The target is methyltransferase-like protein 5.

Target sequence: MKKLKLKELESCLQQVDTFESPKLLLEQYPTRPHIAACMLYTIHNTFDDIENKTIADLGCGCGMLSIGSAMLGAGFCVGFDIDAEALEIFNSNLEDFELTNVDFIQCDVCSLSDSMSETFDTVIMNPPFGTKHNKGMDMIFLKRALQMAKTAVYSLHKTSTRQVKLQYDLPASYKFHKKKSVDIEVDFIRFLPKNS

Starting minibinder sequence: GLSEEEIREMLEEPPEGYEEIMDEVFKERLYPYIKRLEILKGALEEGLIINLKRAEKVAKRAKRVLKELRRRKARGEIKRAEDIDEVLSM

In silico complex, binder last:
């Protein structure tokens, strides 16, 4: 099996189109290619949770994490997002990359039923940070992800999300520190579903 | 393009002989394809919005692959996992 290098993955992800006008009320912060590559590389090489796995991407936006997962050899990936405009860009990206094993569903992740319980091997996400208009949404996304995953959940969370960090902070925690003054510091955290 | 209703019918109508194909070897190779169809079908049943053009492609490919595998198995042409992989690569 060919091992994809981190820089090769990052270079491919730089070709993913993102929002021209991010919707701040939805906390649309596109995952930067470097962060996505580091995150996915770790999931793939350290934990073997991508190759030939069924992947869900909660709050997928324009598809950065979904596309990277497919490039690392996921069995298939399904993205979930409420924003139809983001999903139009996602679809355009899928056509450009000629990816056939990636799908997306327009939905409110917070309103998903139990029908998707334990449907996916791995769930990945860069959810809304749960500020002001989205209070608690990051925790609702995490709860849904833990219901949907059979093996593991991987998420980026704002560093101030102490309740999650204290309860689910695993040895493989990974922090992404942004150097620019407008960046938000986030933790990369691996969670295990109950009874796994 | 097919309508949402026509796509829904394609997703709800598994090919005949599905049970015959789902022995241990076939399950290992076909599980991602079957699971993917089930997810898209479930989304439609819950009234969620999917990309109908992509769903149509998934359903058509799945039907074509399963039909060809059933045909080759009936002719005794499926003896190794590589024989399944050949059809999946079509």

All structures and binding outcomes described here are computed predictions, and none is an experimental measurement.

## Trial 1

What do E46L, R54E and K67E do to the starting binder?

Result: A predicted loss. Binder Arg54 hydrogen-bonds to the backbone of target Leu99 and Val102, whereas glutamate cannot donate those bonds and puts negative charge near target Asp103. Binder Leu46 also gives up hydrogen bonds to target Ser113 and Ser115. Position 67 makes no lasting contact either way.

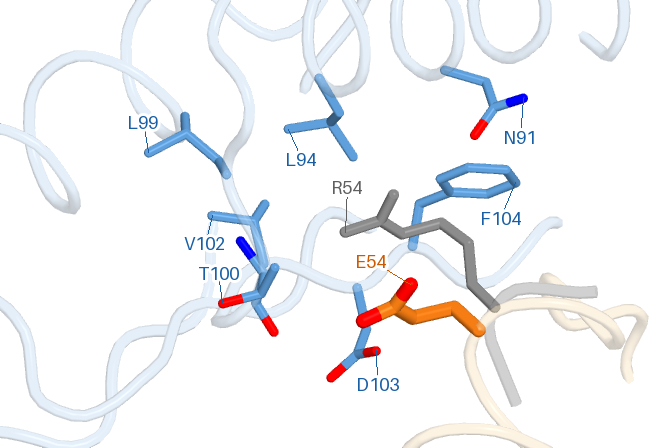
R54E is shown with the old side chain gray, the new one orange, and target residues including Leu99, Val102 and Asp103 blue. The close-ups each come from a single predicted structure, whose polar contacts are dashed; some don't hold up in repeat predictions, and the text doesn't count them.

## Trial 2

How does the starting binder fare with Y31F, R54F and V58D?

Result: The set brings a predicted loss. Binder Phe54 rests against target Asp103 but lacks arginine's hydrogen bonds. The new Asp58 may repel that same aspartate, whose salt bridge to binder Arg36 disappears. Position 31 has little contact to lose.

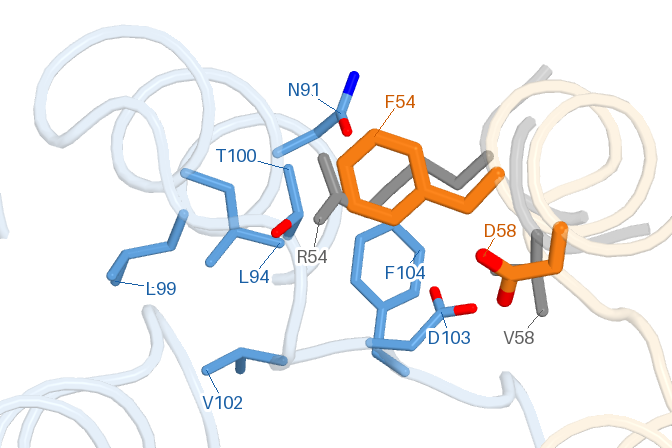
R54F and V58D appear with target Leu94, Val102 and Asp103.

## Trial 3

What follows from A43G, E46Q and I49R?

Result: A predicted loss, so the starting design remains the incumbent. Glycine removes the methyl group that meets target Ile105, and binder Gln46 bonds to target Ser115 but no longer Ser113. Binder Arg49 keeps the backbone hydrogen bond with target Gln106 while losing the packing against it.

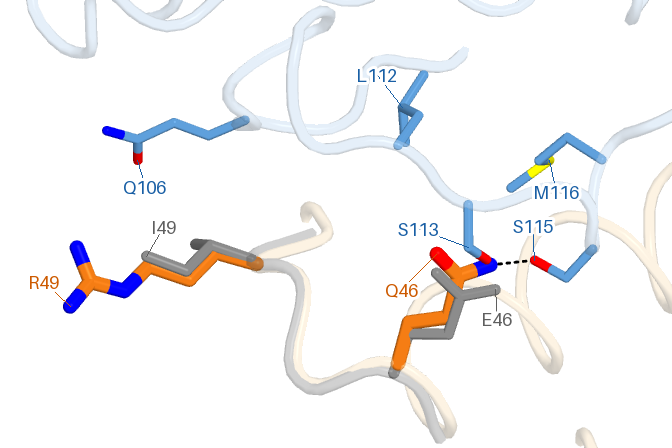
E46Q and I49R are drawn with target Gln106, Ser113 and Ser115.

## Trial 4

What happens with K35I, R36Q, I49T and V58R?

Result: A predicted gain, and this design becomes the incumbent. In the binder's third helix, Val58 only grazes target Asp103, but Arg58 forms a salt bridge with it, lies against target Phe76 and hydrogen-bonds to the backbone of target Thr100 and Val102. In the second helix, binder Gln36 keeps its contact with Phe76 while surrendering Arg36's polar bonds. Binder Ile35 loses lysine's packing, and Thr49 preserves the contacts with target Gln106. Arginine may be better placed at 58 than at 36, though no substitution is tested alone.

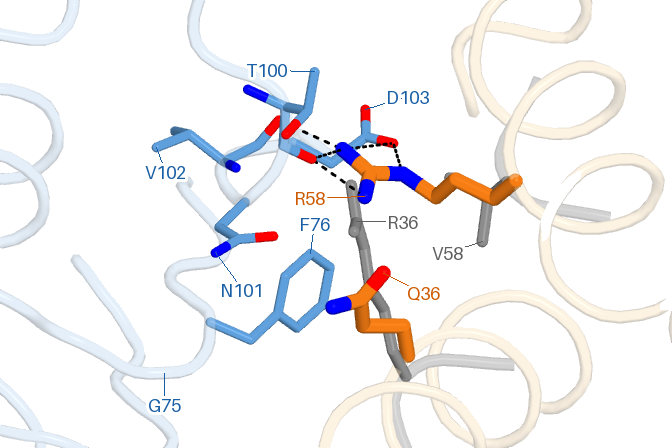
R36Q and V58R are shown beside target Phe76, Thr100, Val102 and Asp103.

## Trial 5

How does the incumbent respond to I35Q, A43W, T49H and R54T?

Result: With a large predicted loss. The variant cannot be placed reliably on the target, so only the old contacts offer clues. Threonine is probably too short to reproduce binder Arg54's bonds to the target backbone, and tryptophan may crowd the spot where binder Ala43 meets target Ile105.

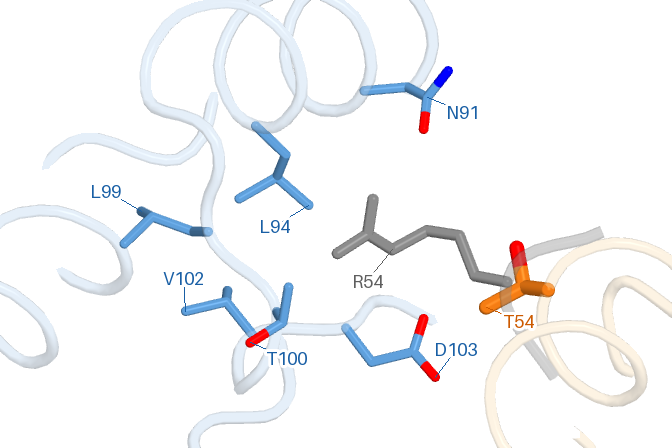
R54T appears with target Leu94, Leu99, Val102 and Asp103.

## Trial 6

What is the effect of Q36R, E46G and R54L?

Result: The predicted loss is large, and the binding arrangement becomes uncertain. Leucine lacks the charge that binder Arg54 offers target Asp103, while glycine removes the side chain that bonds to target Ser113 and may loosen the binder's helix. Restoring binder Arg36 does not compensate.

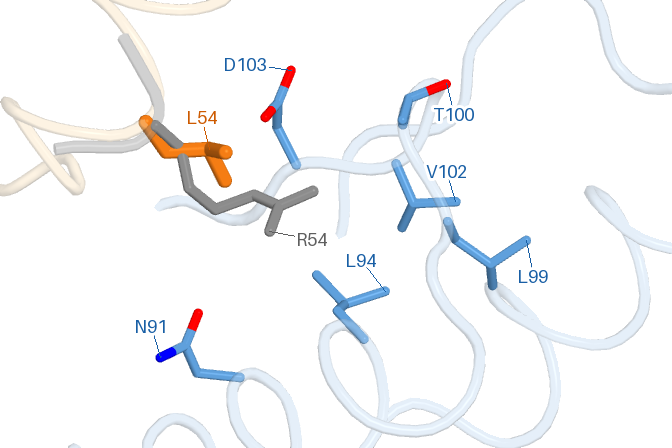
R54L is drawn near target Leu94, Val102 and Asp103.

## Trial 7

Where do Q36I, R54Y and R58M lead?

Result: To a large predicted loss, with no dependable model of the complex. The binder loses both arginines facing target Asp103. Tyrosine and methionine offer bulk without positive charge, which suggests that filling space is not enough at this patch.

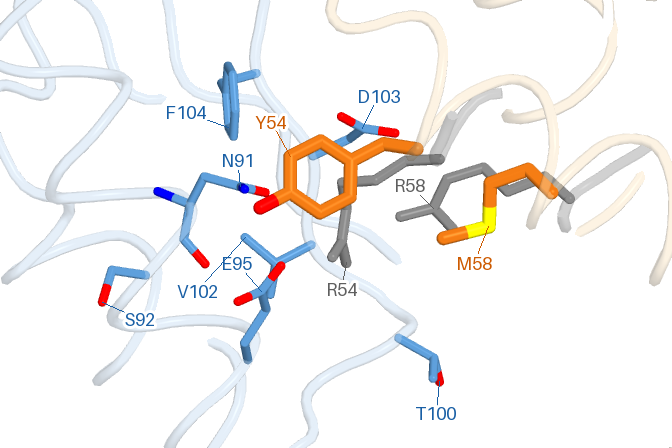
R54Y and R58M are overlaid on the earlier design's pose, near target Asn91, Thr100 and Asp103.

## Trial 8

What comes of combining Y31F, Q36L, A43M and R58L?

Result: A large predicted loss follows, and the binder's placement is unresolved even though it retains Arg54. Leucine cannot supply binder Arg58's salt bridge or its hydrogen bonds to the target backbone. That is a plausible cause, but so is crowding between binder Met43 and target Ile105.

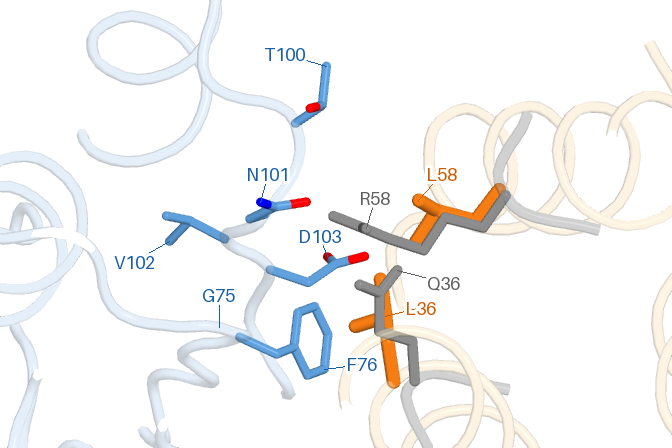
R58L and Q36L are superimposed on the earlier design's pose beside target Phe76, Thr100 and Asp103.

## Trial 9

How do Q36R, T49I and R58V compare with the incumbent?

Result: They give a predicted loss. This is the starting design with only K35I retained. Binder Arg36 recovers its bonds to target Thr100 and Asp103, and binder Pro32, Leu40 and Ile50 pick up packing, but Val58 hardly reaches the target. The predictions thus prefer Gln36, Thr49 and Arg58 as a group, probably for the contacts Arg58 makes.

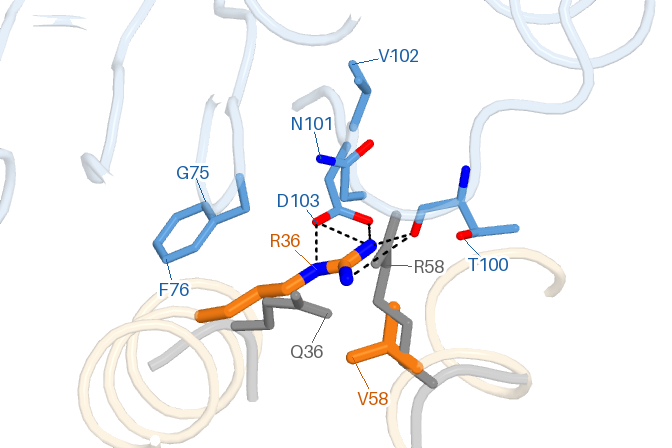
Q36R and R58V appear with target Phe76, Thr100, Asn101 and Asp103.

## Trial 10

What do P15A, G17E and M22D change?

Result: They bring a predicted gain and are carried forward in the new incumbent. These positions, in the binder's first helix and the following loop, have no stable target contact before or after. Elsewhere, binder Arg54 trades its hydrogen bonds to the backbone of target Leu99 and Val102 for a bond to target Asn91. The contacts do not clearly explain the gain. Replacing proline and glycine may steady the helix.

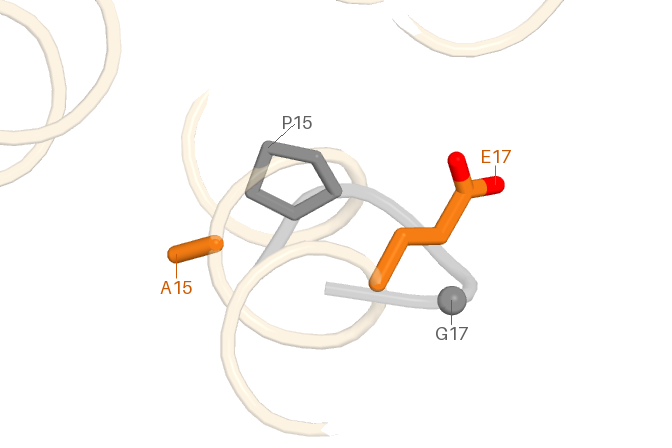
P15A and G17E are shown with no target residue near enough to draw.

## Trial 11

How does this incumbent fare with L48I, R54H and R58L?

Result: It takes a large predicted loss, and no reliable bound structure emerges. Histidine is shorter than arginine and mostly neutral, and leucine is nonpolar, so target Asp103 probably lacks a charged partner. Isoleucine may also fit differently where binder Leu48 meets target Ile105 and Cys107.

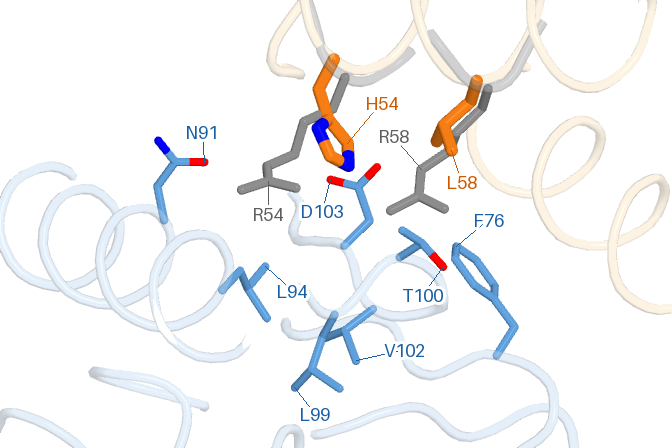
R54H and R58L are laid over the earlier design's pose with target Phe76, Asn91 and Asp103.

## Trial 12

What happens when I35L, L48S and I50Y come together?

Result: A large predicted loss, with the binder's position left in doubt. Serine removes the hydrophobic side chain that the binder's loop sets against target Ile105 and Cys107. Binder Ile50 only brushes target Phe104 and Ile105, and a bulkier tyrosine may be hard to accommodate there.

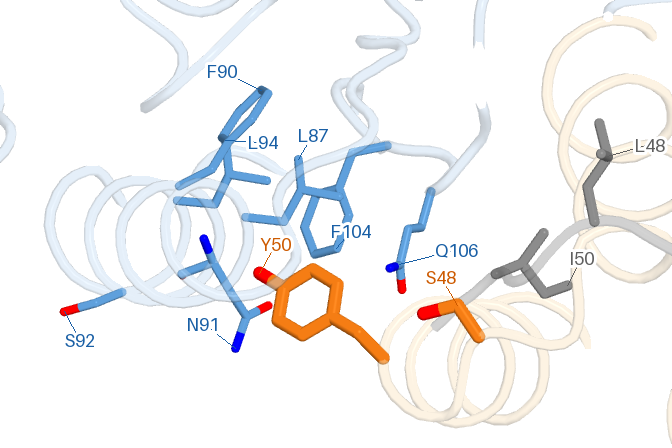
I50Y and L48S are overlaid on the earlier design's pose near target Phe90, Phe104 and Gln106.

## Trial 13

What is the outcome of I39S, E46F and N51H?

Result: The design shows a large predicted loss and cannot be positioned with confidence. Binder Ile39 nestles against target Phe76, Thr119 and Phe120, a largely aromatic surface that small, polar serine probably covers poorly. Binder Phe46 cannot make glutamate's hydrogen bond, and His51 may disturb the contact with target Phe104.

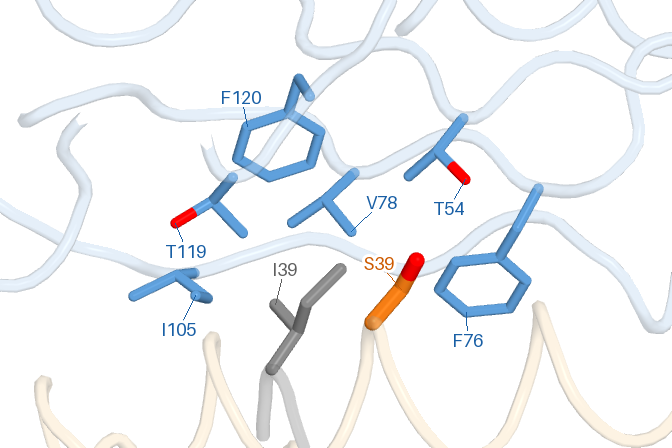
I39S is drawn among target Phe76, Val78, Thr119 and Phe120.

## Trial 14

How do L40H, A43M, N51T and R54K affect the design?

Result: They produce a large predicted loss, leaving no trustworthy arrangement to inspect. Lysine keeps binder Arg54's charge but lacks its broad guanidinium group, which may matter between target Asn91 and Asp103. The accompanying substitutions, including the much larger side chain at 43, could equally be responsible.

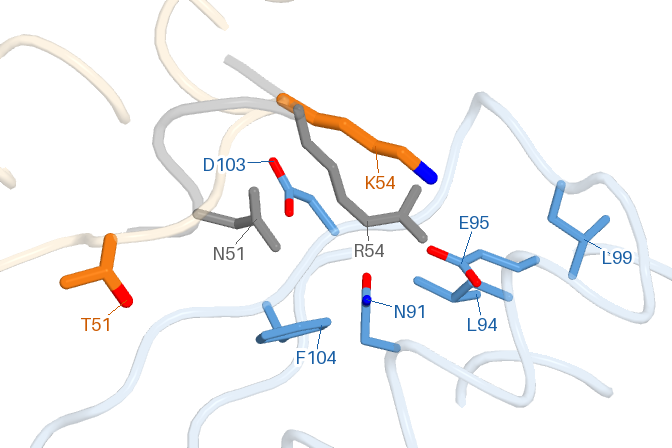
R54K and N51T appear beside target Asn91, Leu94, Asp103 and Phe104.

## Trial 15

What follows from Q36N, L40Y, L48A and N51S?

Result: A large predicted loss. Binder Ala48 scarcely reaches target Ile105 and Cys107, and binder Ser51 no longer leans on target Phe104. Binder Arg54 also loses contact with target Leu94, and Arg58 its hydrogen bond to target Val102. Binder Asn36 stays against target Phe76 and Tyr40 adds a hydrogen bond to target Asp103, but the lost contacts seem to matter more.

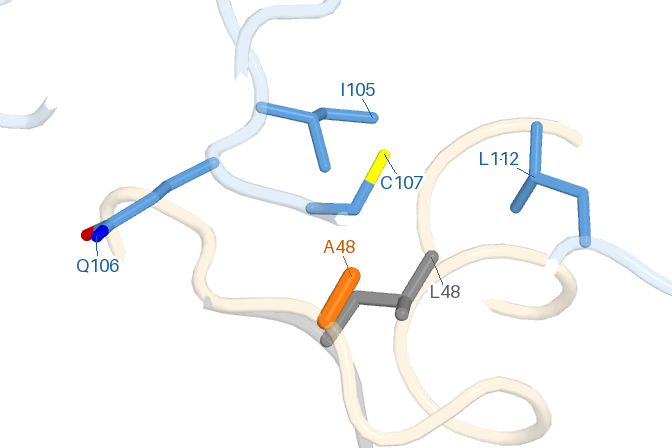
L48A is shown with target Ile105, Gln106, Cys107 and Leu112.

## Trial 16

Where do Q36R, I39V, A43V and E46R take the incumbent?

Result: To a large predicted loss, with no well-defined complex. All lie in the binder's second helix. Valine shortens the side chain facing target Phe76 and Phe120 and enlarges the one facing target Ile105, perhaps spoiling both fits. E46R reverses the charge beside target Ser113.

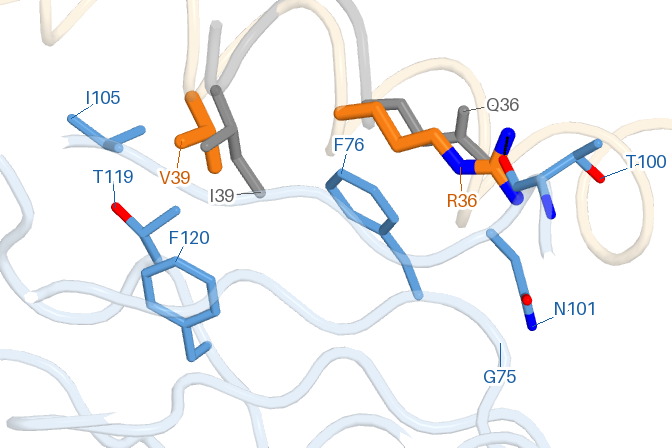
I39V and Q36R are drawn with target Phe76, Asn101, Thr119 and Phe120.

## Trial 17

What do Q36I, I50M and R54P do?

Result: They cause a large predicted loss, and the bound geometry is unclear. Proline cannot reproduce binder Arg54's hydrogen bond to target Asn91, is unlikely to span target Leu94 and Asp103, and may distort the binder's third helix. The effects at 36 and 50 cannot be separated from this.

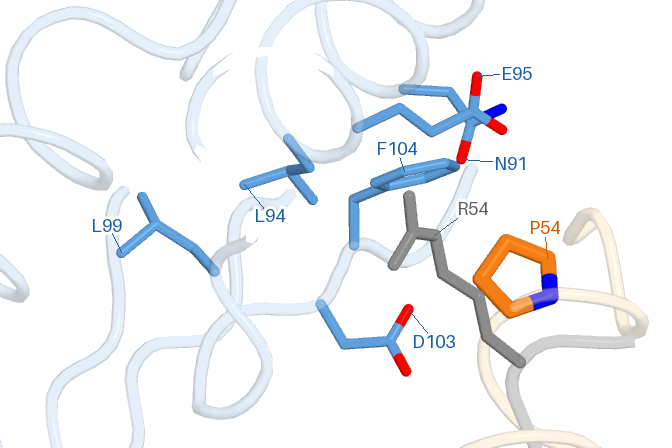
R54P is superimposed on the earlier design's pose near target Asn91, Leu94 and Asp103.

## What the target wants

The best design comes from trial 10. It carries P15A, G17E, M22D, K35I, R36Q, I49T and V58R, and shows a large predicted gain over the start, with a confidently modelled interface.

Final sequence: GLSEEEIREMLEEPAEEYEEIDDEVFKERLYPYIIQLEILKGALEEGLTINLKRAEKRAKRAKRVLKELRRRKARGEIKRAEDIDEVLSM

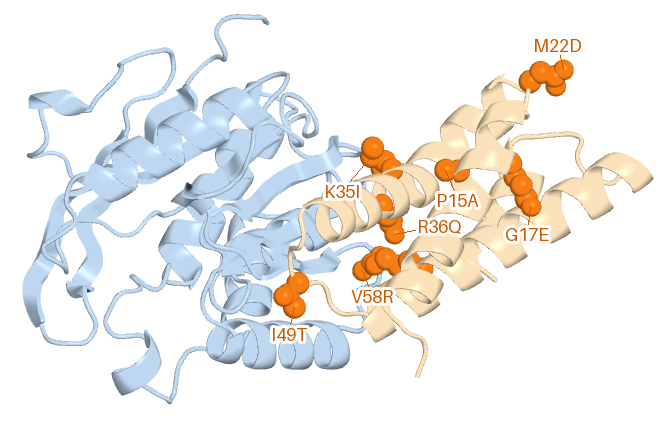
The final complex has the target in pale blue, the binder in pale orange, and side chains that differ from the start as orange spheres.

Because every trial combines substitutions, preferences at single positions are inferences. The predictions favor arginine at binder positions 54 and 58, where length, positive charge and hydrogen-bond donors suit target Asp103, Asn91 and the backbone of Thr100 and Val102. With Arg58 present, glutamine at 36 suffices against target Phe76.

They also favor closely fitted hydrophobic side chains: binder Ile39 against target Phe76 and Phe120, small Ala43 against target Ile105, and Leu48 against target Ile105 and Cys107. Around these, binder Glu46 bonds to target Ser113, Asn51 rests on target Phe104, and Thr49 pairs backbone to backbone with target Gln106, a bond that isoleucine and arginine also keep. Away from the interface, helix-friendly residues at 15 and 17 are favored together with Asp22.

The predictions argue against acidic side chains near target Asp103, replacing either arginine, shrinking Ile39 or Leu48, changing the size of Ala43, and giving up Glu46 or Asn51.